Mutations in a nanobody designed against a cupin

The target is a cupin from Micrococcaceae.

Target sequence: MLEKRDAHGFTYRLHEGSQMVMHHHFAGQTGMPVAIQTWVIPPGGFEGSHQHGEDAQLVEFYQVLEGTGRMHVGTQTYEVGPGDSVLAGPQDVHELINTGSTELRVLVVWGPPGETDLSPYGSHQISQRLRAELPE

Starting nanobody, numbered sequentially along the chain: QLQLVESGGGLVQPGGSLRLSCEASGFISDDDSSGWYRQAPGKQRELVAYIHETDLIYYADSVKGRFTISRDNAKNTVYLQMNSLRPEDTAIYYCAKRVYDSNKYLKRYWGKGTPVTVSS

In silico complex, binder last:
Amino acid sequence: MLEKRDAHGFTYRLHEGSQMVMHHHFAGQTGMPVAIQTWVIPPGGFEGSHQHGEDAQLVEFYQVLEGTGRMHVGTQTYEVGPGDSVLAGPQDVHELINTGSTELRVLVVWGPPGETDLSPYGSHQISQRLRAELPE
Amino acid sequence: QLQLVESGGGLVQPGGSLRLSCEASGFISDDDSSGWYRQAPGKQRELVAYIHETDLIYYADSVKGRFTISRDNAKNTVYLQMNSLRPEDTAIYYCAKRVYDSNKYLKRYWGKGTPVTVSS
């Protein structure tokens, strides 16, 4: 199955934030326990901050595809650009702001926390070894 | 507690102007973001204009070029200058402010709203 760039976009607002264009890729068709979306946020636009409560059970992965942003995650603030990845845990308050003069495009993968056994896969094994060599 | 008080709403003819004010009192932080939202009868509340802690500004497409958000940090006040008003701008206008609380969580606070009616 293929979805072309900008197919099936709709306007949406998150957490009292600004309006964005959202694409929910293969909605209801992936067989995966996550949503896979692209968010298109205009200059100065933002996802509003979200605190513990309704969505306390979600993990969110963000990757900037185009543009620049500022991301608040818990007590941390990150300046992010193309290729950067950010992880927000289920109890992290977070907010994403387009700090650039052009649109911000972000790949967002989100769903409930959970573990899958990835130990059989060589790329996962290599990644785990490299991470074990980093300080906490 | 942070308290927000809106003022400057009222009745105005189409093409007229109003200036809304939102004065903040209580806990105040330099890293605050503030915005104006509106809710018309039977509609969801929508963002109109927002000013981030860095002074980056956002306007909804429906008001761009007609409305101007600004702030005066010495007075802890956020303004919305509304020009070329139209009947579809009729709503209750709410001020909102985003701050860090004592636990370093982002919190959003709301005013009680000020009604704006644009009618011939």
């Amino acid at each position: 199955m293929l979805e072309k760039r900008d197919a099936h976009g709709f306007t949406y607002r998150l957490h009292e934030g600004s309006q964005m264009v959202m694409h929910h890729h293969f909605a209801g068709q992936t067989g995966m326990p996550v949503a896979i979306q692209t968010w298109v946020i205009p200059p100065g636009g933002f996802e509003g901050s979200h605190q513990h409560g309704e969505d306390a059970q979600l993990v969110e992965f963000y990757q900037v595809l185009e543009g620049t942003g500022r991301m608040h995650v818990g007590t941390q603030t990150y300046e992010v650009g193309p290729g950067d990845s950010v992880l927000a845990g289920p109890q992290d308050v977070h907010e994403l702001i387009n700090t650039g003069s052009t649109e911000l495009r972000v790949l967002v993968v989100w769903g409930p926390p959970g573990e899958t056994d990835l130990s059989p896969y060589g790329s996962h094994q290599i990644s785990q070894r490299l991470r074990a060599e980093l300080p906490e | 507690q942070l308290q927000l008080v809106e003022s400057g709403g009222g009745l105005v003819q189409p093409g007229g102007s109003l200036r809304l004010s939102c004065e903040a009192s209580g806990f105040i932080s330099d890293d605050d973001s503030s915005g104006w939202y509106r809710q018309a009868p039977g509609k969801q509340r929508e963002l109109v204009a927002y000013i981030h802690e860095t002074d980056l500004i956002y306007y909804a497409d429906s008001v761009k070029g007609r409305f101007t958000i600004s702030r005066d940090n010495a007075k802890n006040t956020v303004y919305l200058q509304m020009n070329s008003l139209r009947p579809e701008d009729t709503a209750i206008y709410y001020c909102a402010k985003r701050v860090y609380d004592s636990n370093k969580y982002l919190k959003r606070y709301w005013g009680k709203g000020t009604p704006v009616t644009v009618s011939s």

The structures and binding outcomes described here are all predicted by computer, and none has been measured.

1. What happens when the nanobody takes Y100→R and L106→T, both in CDR3? The pair scores above the starting design and is carried forward. Y100 hydrogen-bonds to target H72, whereas R100 rests against that histidine and forms a salt bridge with target E95. T106 keeps leucine's contact with target S49, adds a hydrogen bond to it and reaches target H50 and V93. Either change could help, and this round cannot separate them.

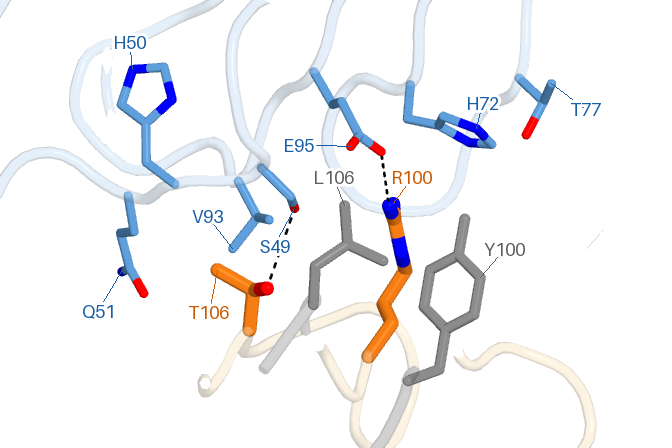
Y100→R and L106→T, with old side chains in gray, new ones in orange and target residues, including S49, H72 and E95, in blue. Here and below, any dashes link polar atoms that lie close in one sampled model; some don't hold up in repeat predictions, and the text doesn't count them.

2. How does the design respond to T54→E in CDR2 and K104→G in CDR3? Together they are predicted to improve binding, and both are kept. T54 only grazes target R70, while the longer, negatively charged E54 makes a salt bridge with it. Position 104 stays at the fringe of the interface, where glycine may free the loop to settle differently. Nanobody R100 trades its bridge to target E95 for a hydrogen bond to the backbone of target G74, and T106 leaves target H50. The new charge pair is a plausible contributor, though neither mutation is tested alone.

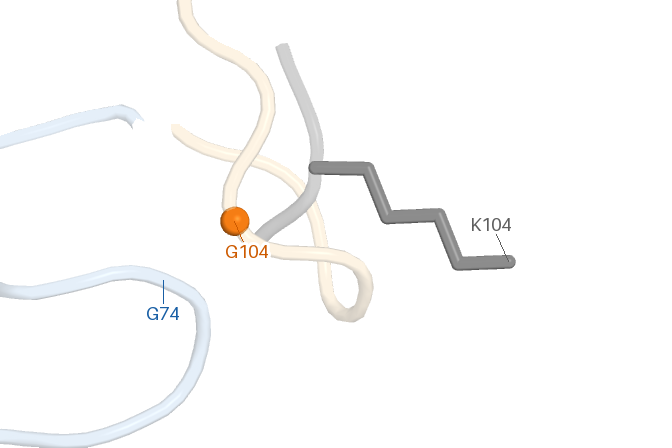
K104→G beside target G74.

3. What do N103→V and R108→K do in CDR3? They score below the best design so far and are dropped. Position 103 only brushes target T75 either way. R108 lies against target E16 and hydrogen-bonds to the backbone of target H15. K108 keeps that bond, adds one to the backbone of target S49 and forms a salt bridge with E16. These contacts look no poorer, so they do not explain the result.

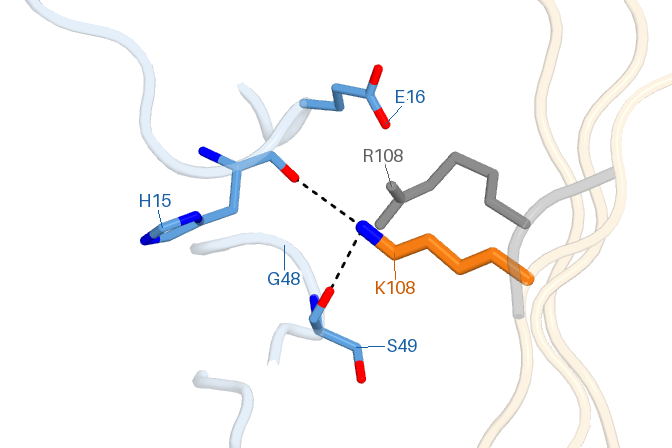
R108→K with target H15, E16, G48 and S49.

4. Where does E54→R in CDR2, combined with R98→W in CDR3, leave the design? It scores far below the best design so far, and neither mutation stays. Nanobody E54 pairs with target R70, and nanobody R98 pairs with target E95 while touching target S49. The variant cannot be placed reliably, so its contacts are unknown. Putting a positive charge near R70 and a bulky neutral ring near E95 probably spoils the charge matching.

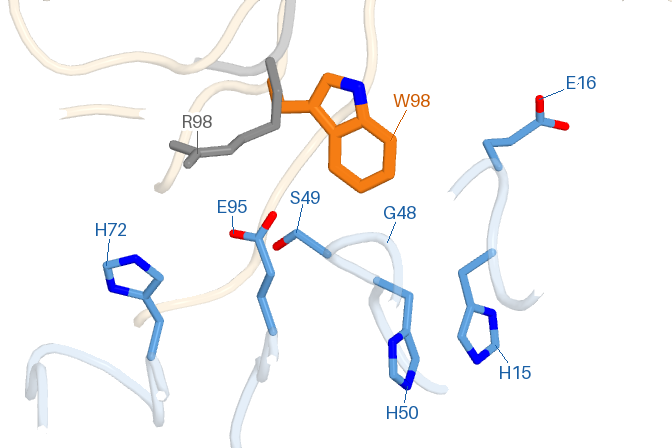
R98→W among target residues including E16, S49, H72 and E95.

5. What follows from E53→R alone, in CDR2? This mutation is predicted to impair binding severely and is discarded. E53 hydrogen-bonds to target H72, but R53 finds no lasting partner. New contacts from nanobody R98 to target F46 and from nanobody Y105 to target V93 do not compensate. With target R70 nearby, this spot probably suits a negative side chain better than a positive one.

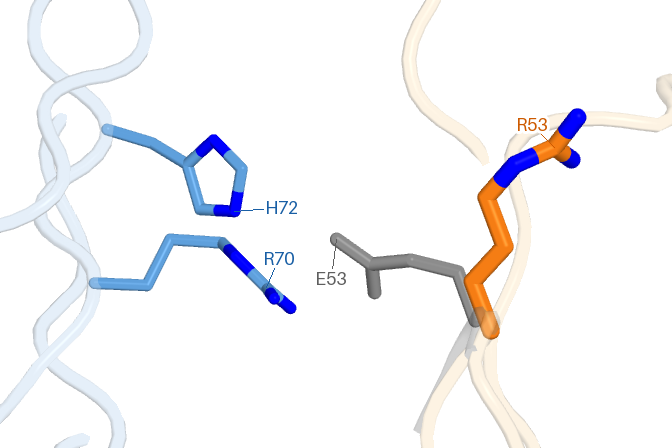
E53→R with target R70 and H72.

6. How do Y58→Q in CDR2 and G104→M in CDR3 fare? The variant scores far below the best design so far and is set aside. Y58 lies across target S18, G44 and G45, while G104 only skims target G74, T75 and V93. No dependable bound arrangement emerges for the variant. Glycines leave backbone exposed for a flat ring to cover, so losing tyrosine may be costly, but methionine could also disturb CDR3.

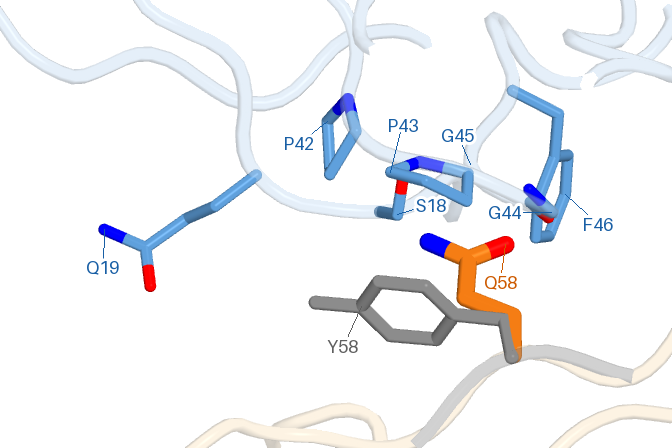
Y58→Q, overlaid on the earlier design's pose, near target S18, G44 and G45.

7. What about Y58→P together with R98→H? Binding is predicted to be greatly impaired, so Y58 and R98 remain. Again, the variant's position on the target is too uncertain to read contacts from. Proline cannot cover target S18, G44 and G45 as tyrosine does, and it constrains the backbone. Histidine, short and mostly neutral, is unlikely to reproduce arginine's salt bridge with target E95. Either could account for the drop.

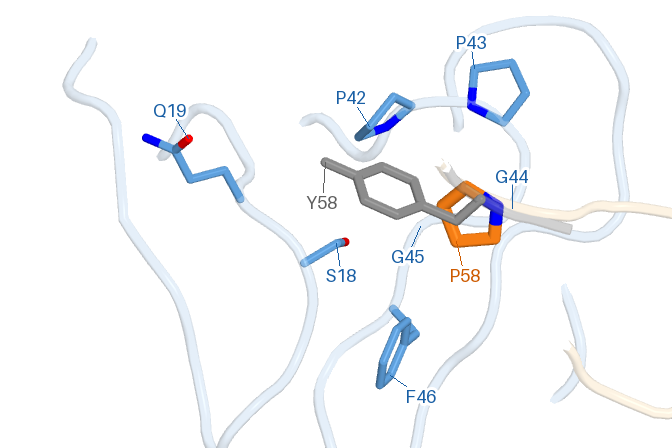
Y58→P, overlaid on the earlier design's pose, with target S18, G44 and G45.

8. What is the effect of R98→D by itself? It scores below the best design so far and is not kept. Aspartate loses arginine's contacts with target S49 and E95 and makes no stable ones of its own. Nanobody R100 takes over the bridge to E95, but nanobody E53, R100 and R108 lose their hydrogen bonds to target H72, G74 and H15, respectively. R98 thus seems to support its neighbors as well as supplying a charge.

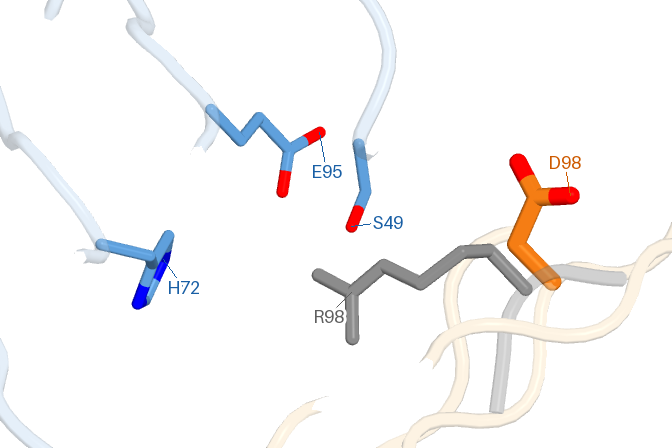
R98→D with target S49, H72 and E95.

9. How does R98→Y compare with the best design so far? It scores far below, and arginine stays. Tyrosine gives up target S49 and E95 for a glancing touch on target E16. Nanobody R100 again bridges to E95 and lets go of target G74, while nanobody E53 loses target H72 and R108 no longer rests on E16. A rigid ring appears to be a poor substitute for the long, charged arginine.

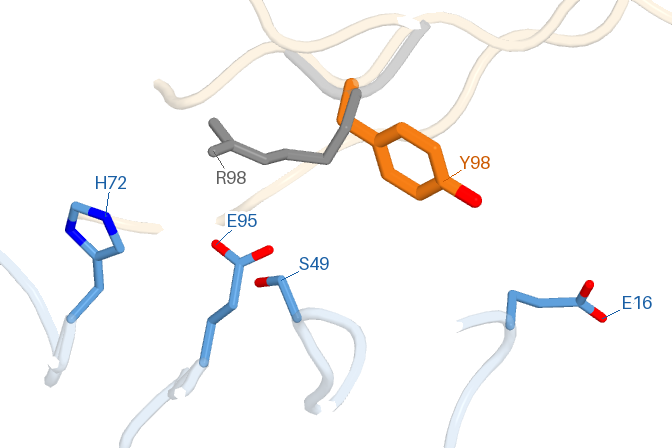
R98→Y with target E16, S49, H72 and E95.

10. What does L56→Y do in CDR2? It is predicted to impair binding, and leucine is retained. L56 sits against target G44 and T99, while Y56 meets only T99. The larger, more polar side chain may fit this spot less well than a compact aliphatic one, although the contacts alone do not settle the cause.

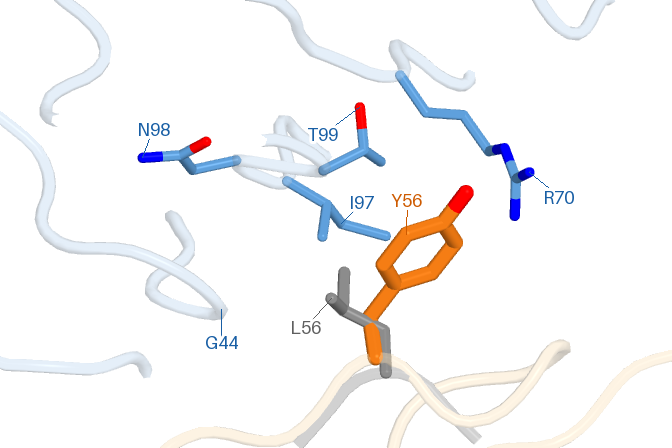
L56→Y near target G44, I97 and T99.

11. How does Y50→M, also in CDR2, turn out? Methionine scores below tyrosine and is not adopted. Both touch target F46. Elsewhere, nanobody E53 and R108 lose hydrogen bonds to target H72 and H15, while nanobody Y58, R98 and Y105 gain contacts with target P42, F46 and V93. This suggests a shift in how the nanobody sits, with an aromatic ring perhaps holding F46 more steadily than a flexible chain does.

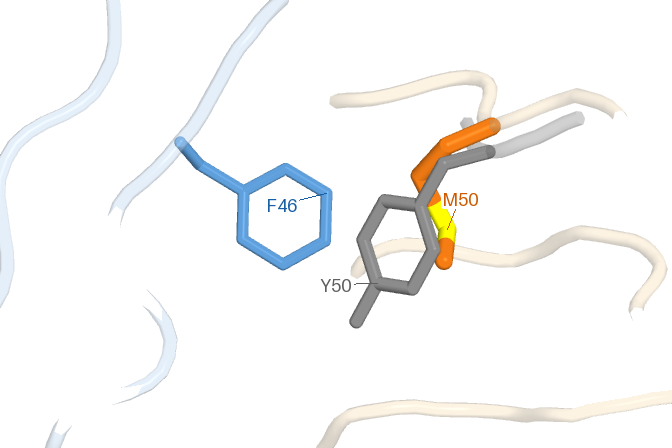
Y50→M beside target F46.

12. What comes of R98→K and S102→T in CDR3? The pair is predicted to impair binding and is left behind. K98 preserves the contact with target S49 and the salt bridge to target E95. Position 102 hardly meets target T75 before or after, and nanobody Y105 gains a contact with target V93. Nothing in these contacts accounts for the decline.

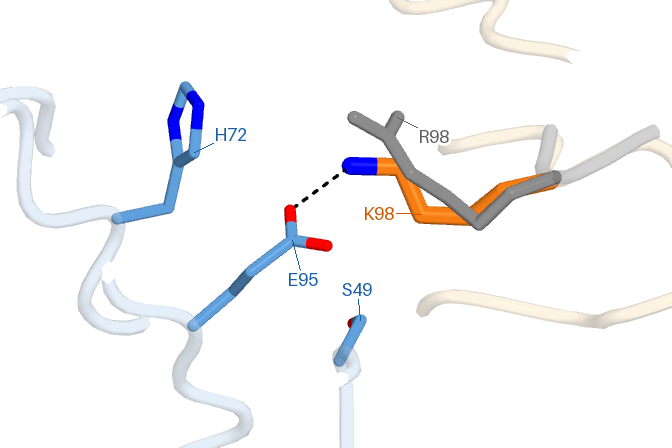
R98→K with target S49, H72 and E95.

13. What happens when T106→L returns this CDR3 position to its starting residue? The variant scores above the best design so far and takes its place. Leucine gives up the hydrogen bond to target S49 but nestles against target S49, H72 and V93. Nanobody E53 gains a salt bridge with target R70, and R100 now hydrogen-bonds to H72 and leans on target T75. Filling this space seems to matter more than threonine's hydrogen bond. The gain in round 1 may therefore have come from Y100→R, though the surrounding sequence has since changed.

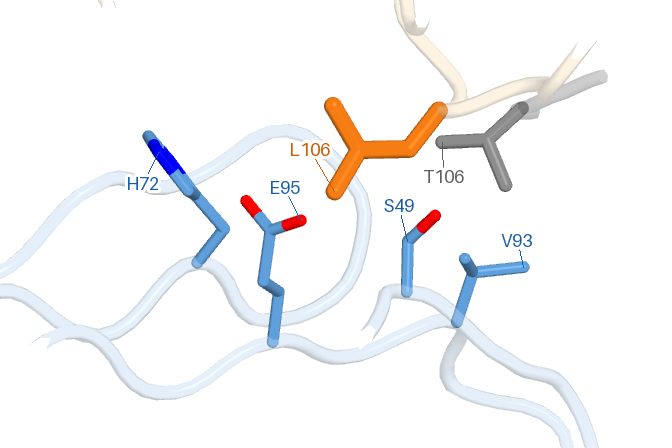
T106→L with target S49, H72, V93 and E95.

14. How do H52→I and E53→W in CDR2 affect the design? They are predicted to impair binding sharply, and neither is kept. H52 hydrogen-bonds to the backbone of target G44 and fits against target F46 and I97. E53 engages target R70 and H72, despite lying near the like charge of target E95. The variant has no trustworthy placement. Isoleucine's side chain cannot hydrogen-bond and tryptophan cannot form a salt bridge, so either may be responsible.

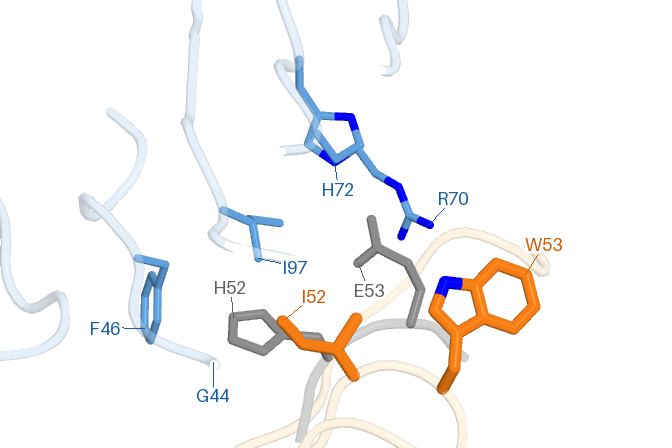
H52→I and E53→W with target G44, F46, R70, H72 and I97.

15. Where does L56→I land? It scores about level with the best design so far, which keeps its leucine. Isoleucine holds on to target T99 but loses target G44, and nanobody E53 loses its bridge to target R70. Because tyrosine also lost G44 in round 10, that contact seems dispensable, and side-chain size or shape is the likelier difference.

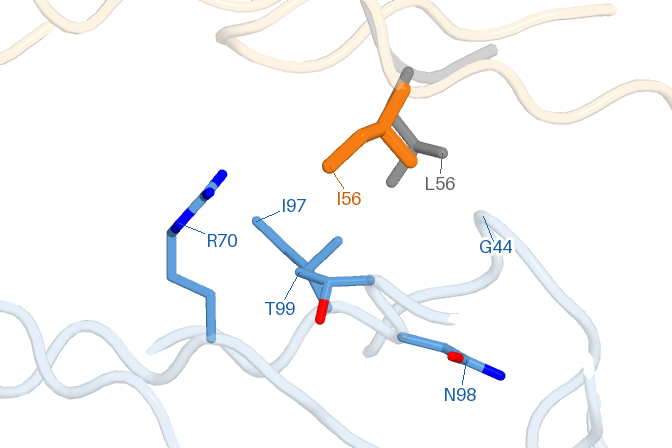
L56→I near target G44, R70 and T99.

16. What results from R98→I and Y105→R in CDR3? This combination scores below the best design so far and goes no further. I98 touches target S49 but cannot pair with target E95. Y105 lies over target G74 and T75, whereas R105 only grazes target G74 and Q91. Nanobody R100, L106 and R108 also lose contacts. Both mutations remove interactions, so the cost cannot be assigned to just one.

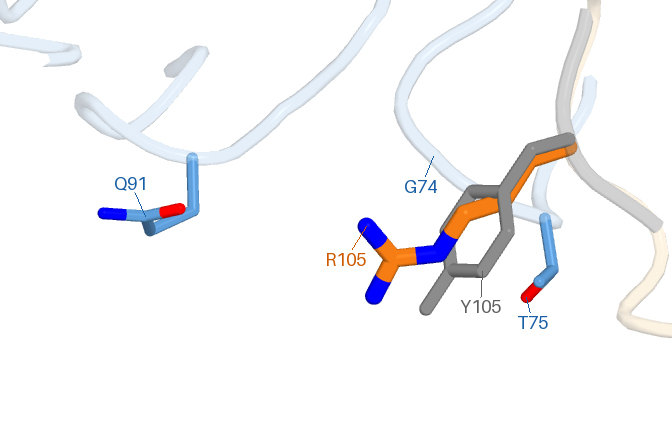
Y105→R with target G74, T75 and Q91.

17. What if L56→I is paired with R98→K? The design scores far below the best design so far, which stands. I56 touches target T99 without G44, and K98 maintains the bridge to target E95. Nanobody Y105 replaces L106 against target V93, and R108 loses a hydrogen bond to target S49. Since L56→I alone changes little, suspicion falls on lysine or on the combination. Together with round 12, this hints that position 98 needs arginine's shape as well as its charge.

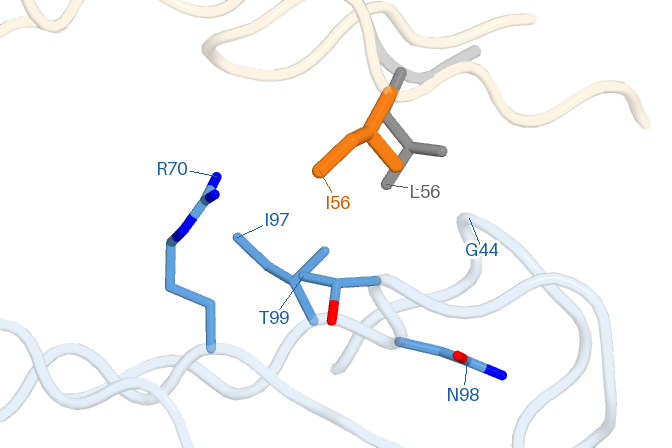
L56→I with target G44, I97 and T99.

The best design overall comes from round 13. It carries T54→E, Y100→R and K104→G, and it scores far above the start, with a confidently predicted interface.

Final nanobody: QLQLVESGGGLVQPGGSLRLSCEASGFISDDDSSGWYRQAPGKQRELVAYIHEEDLIYYADSVKGRFTISRDNAKNTVYLQMNSLRPEDTAIYYCAKRVRDSNGYLKRYWGKGTPVTVSS

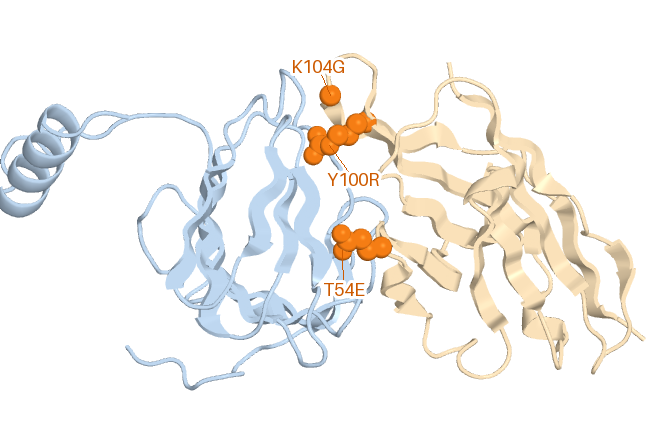
The whole final complex, with the target in pale blue, the nanobody in pale orange and the side chains that differ from the start as orange spheres.

Against this cupin, the predictions favor a nanobody that matches the charges on the target's strands, with acidic E53 and E54 facing target R70 and with R98 facing target E95. Every variant that replaces R98 scores lower, even those with lysine. The favored CDR3 also has R100 hydrogen-bonding to target H72, T77 and the G74 backbone, Y105 covering target G74 and T75, and hydrophobic L106 against target S49, H72 and V93. E54 and G104 are supported as a pair.

In CDR2, the predictions favor rings: Y50 against target F46, H52 against target G44, F46 and I97, and Y58 over target S18, G44 and G45, although H52 and Y58 are changed only alongside other mutations. Position 56 suits leucine or isoleucine. Nanobody Y37, R108 and W110 gather around target E16, and L47 meets target S18 and F46, but the framework residues among these are untested. The changes to avoid, on these predictions, are positive charge facing target R70, replacement of R98, a bulky ring at position 56 and loss of the existing CDR2 rings.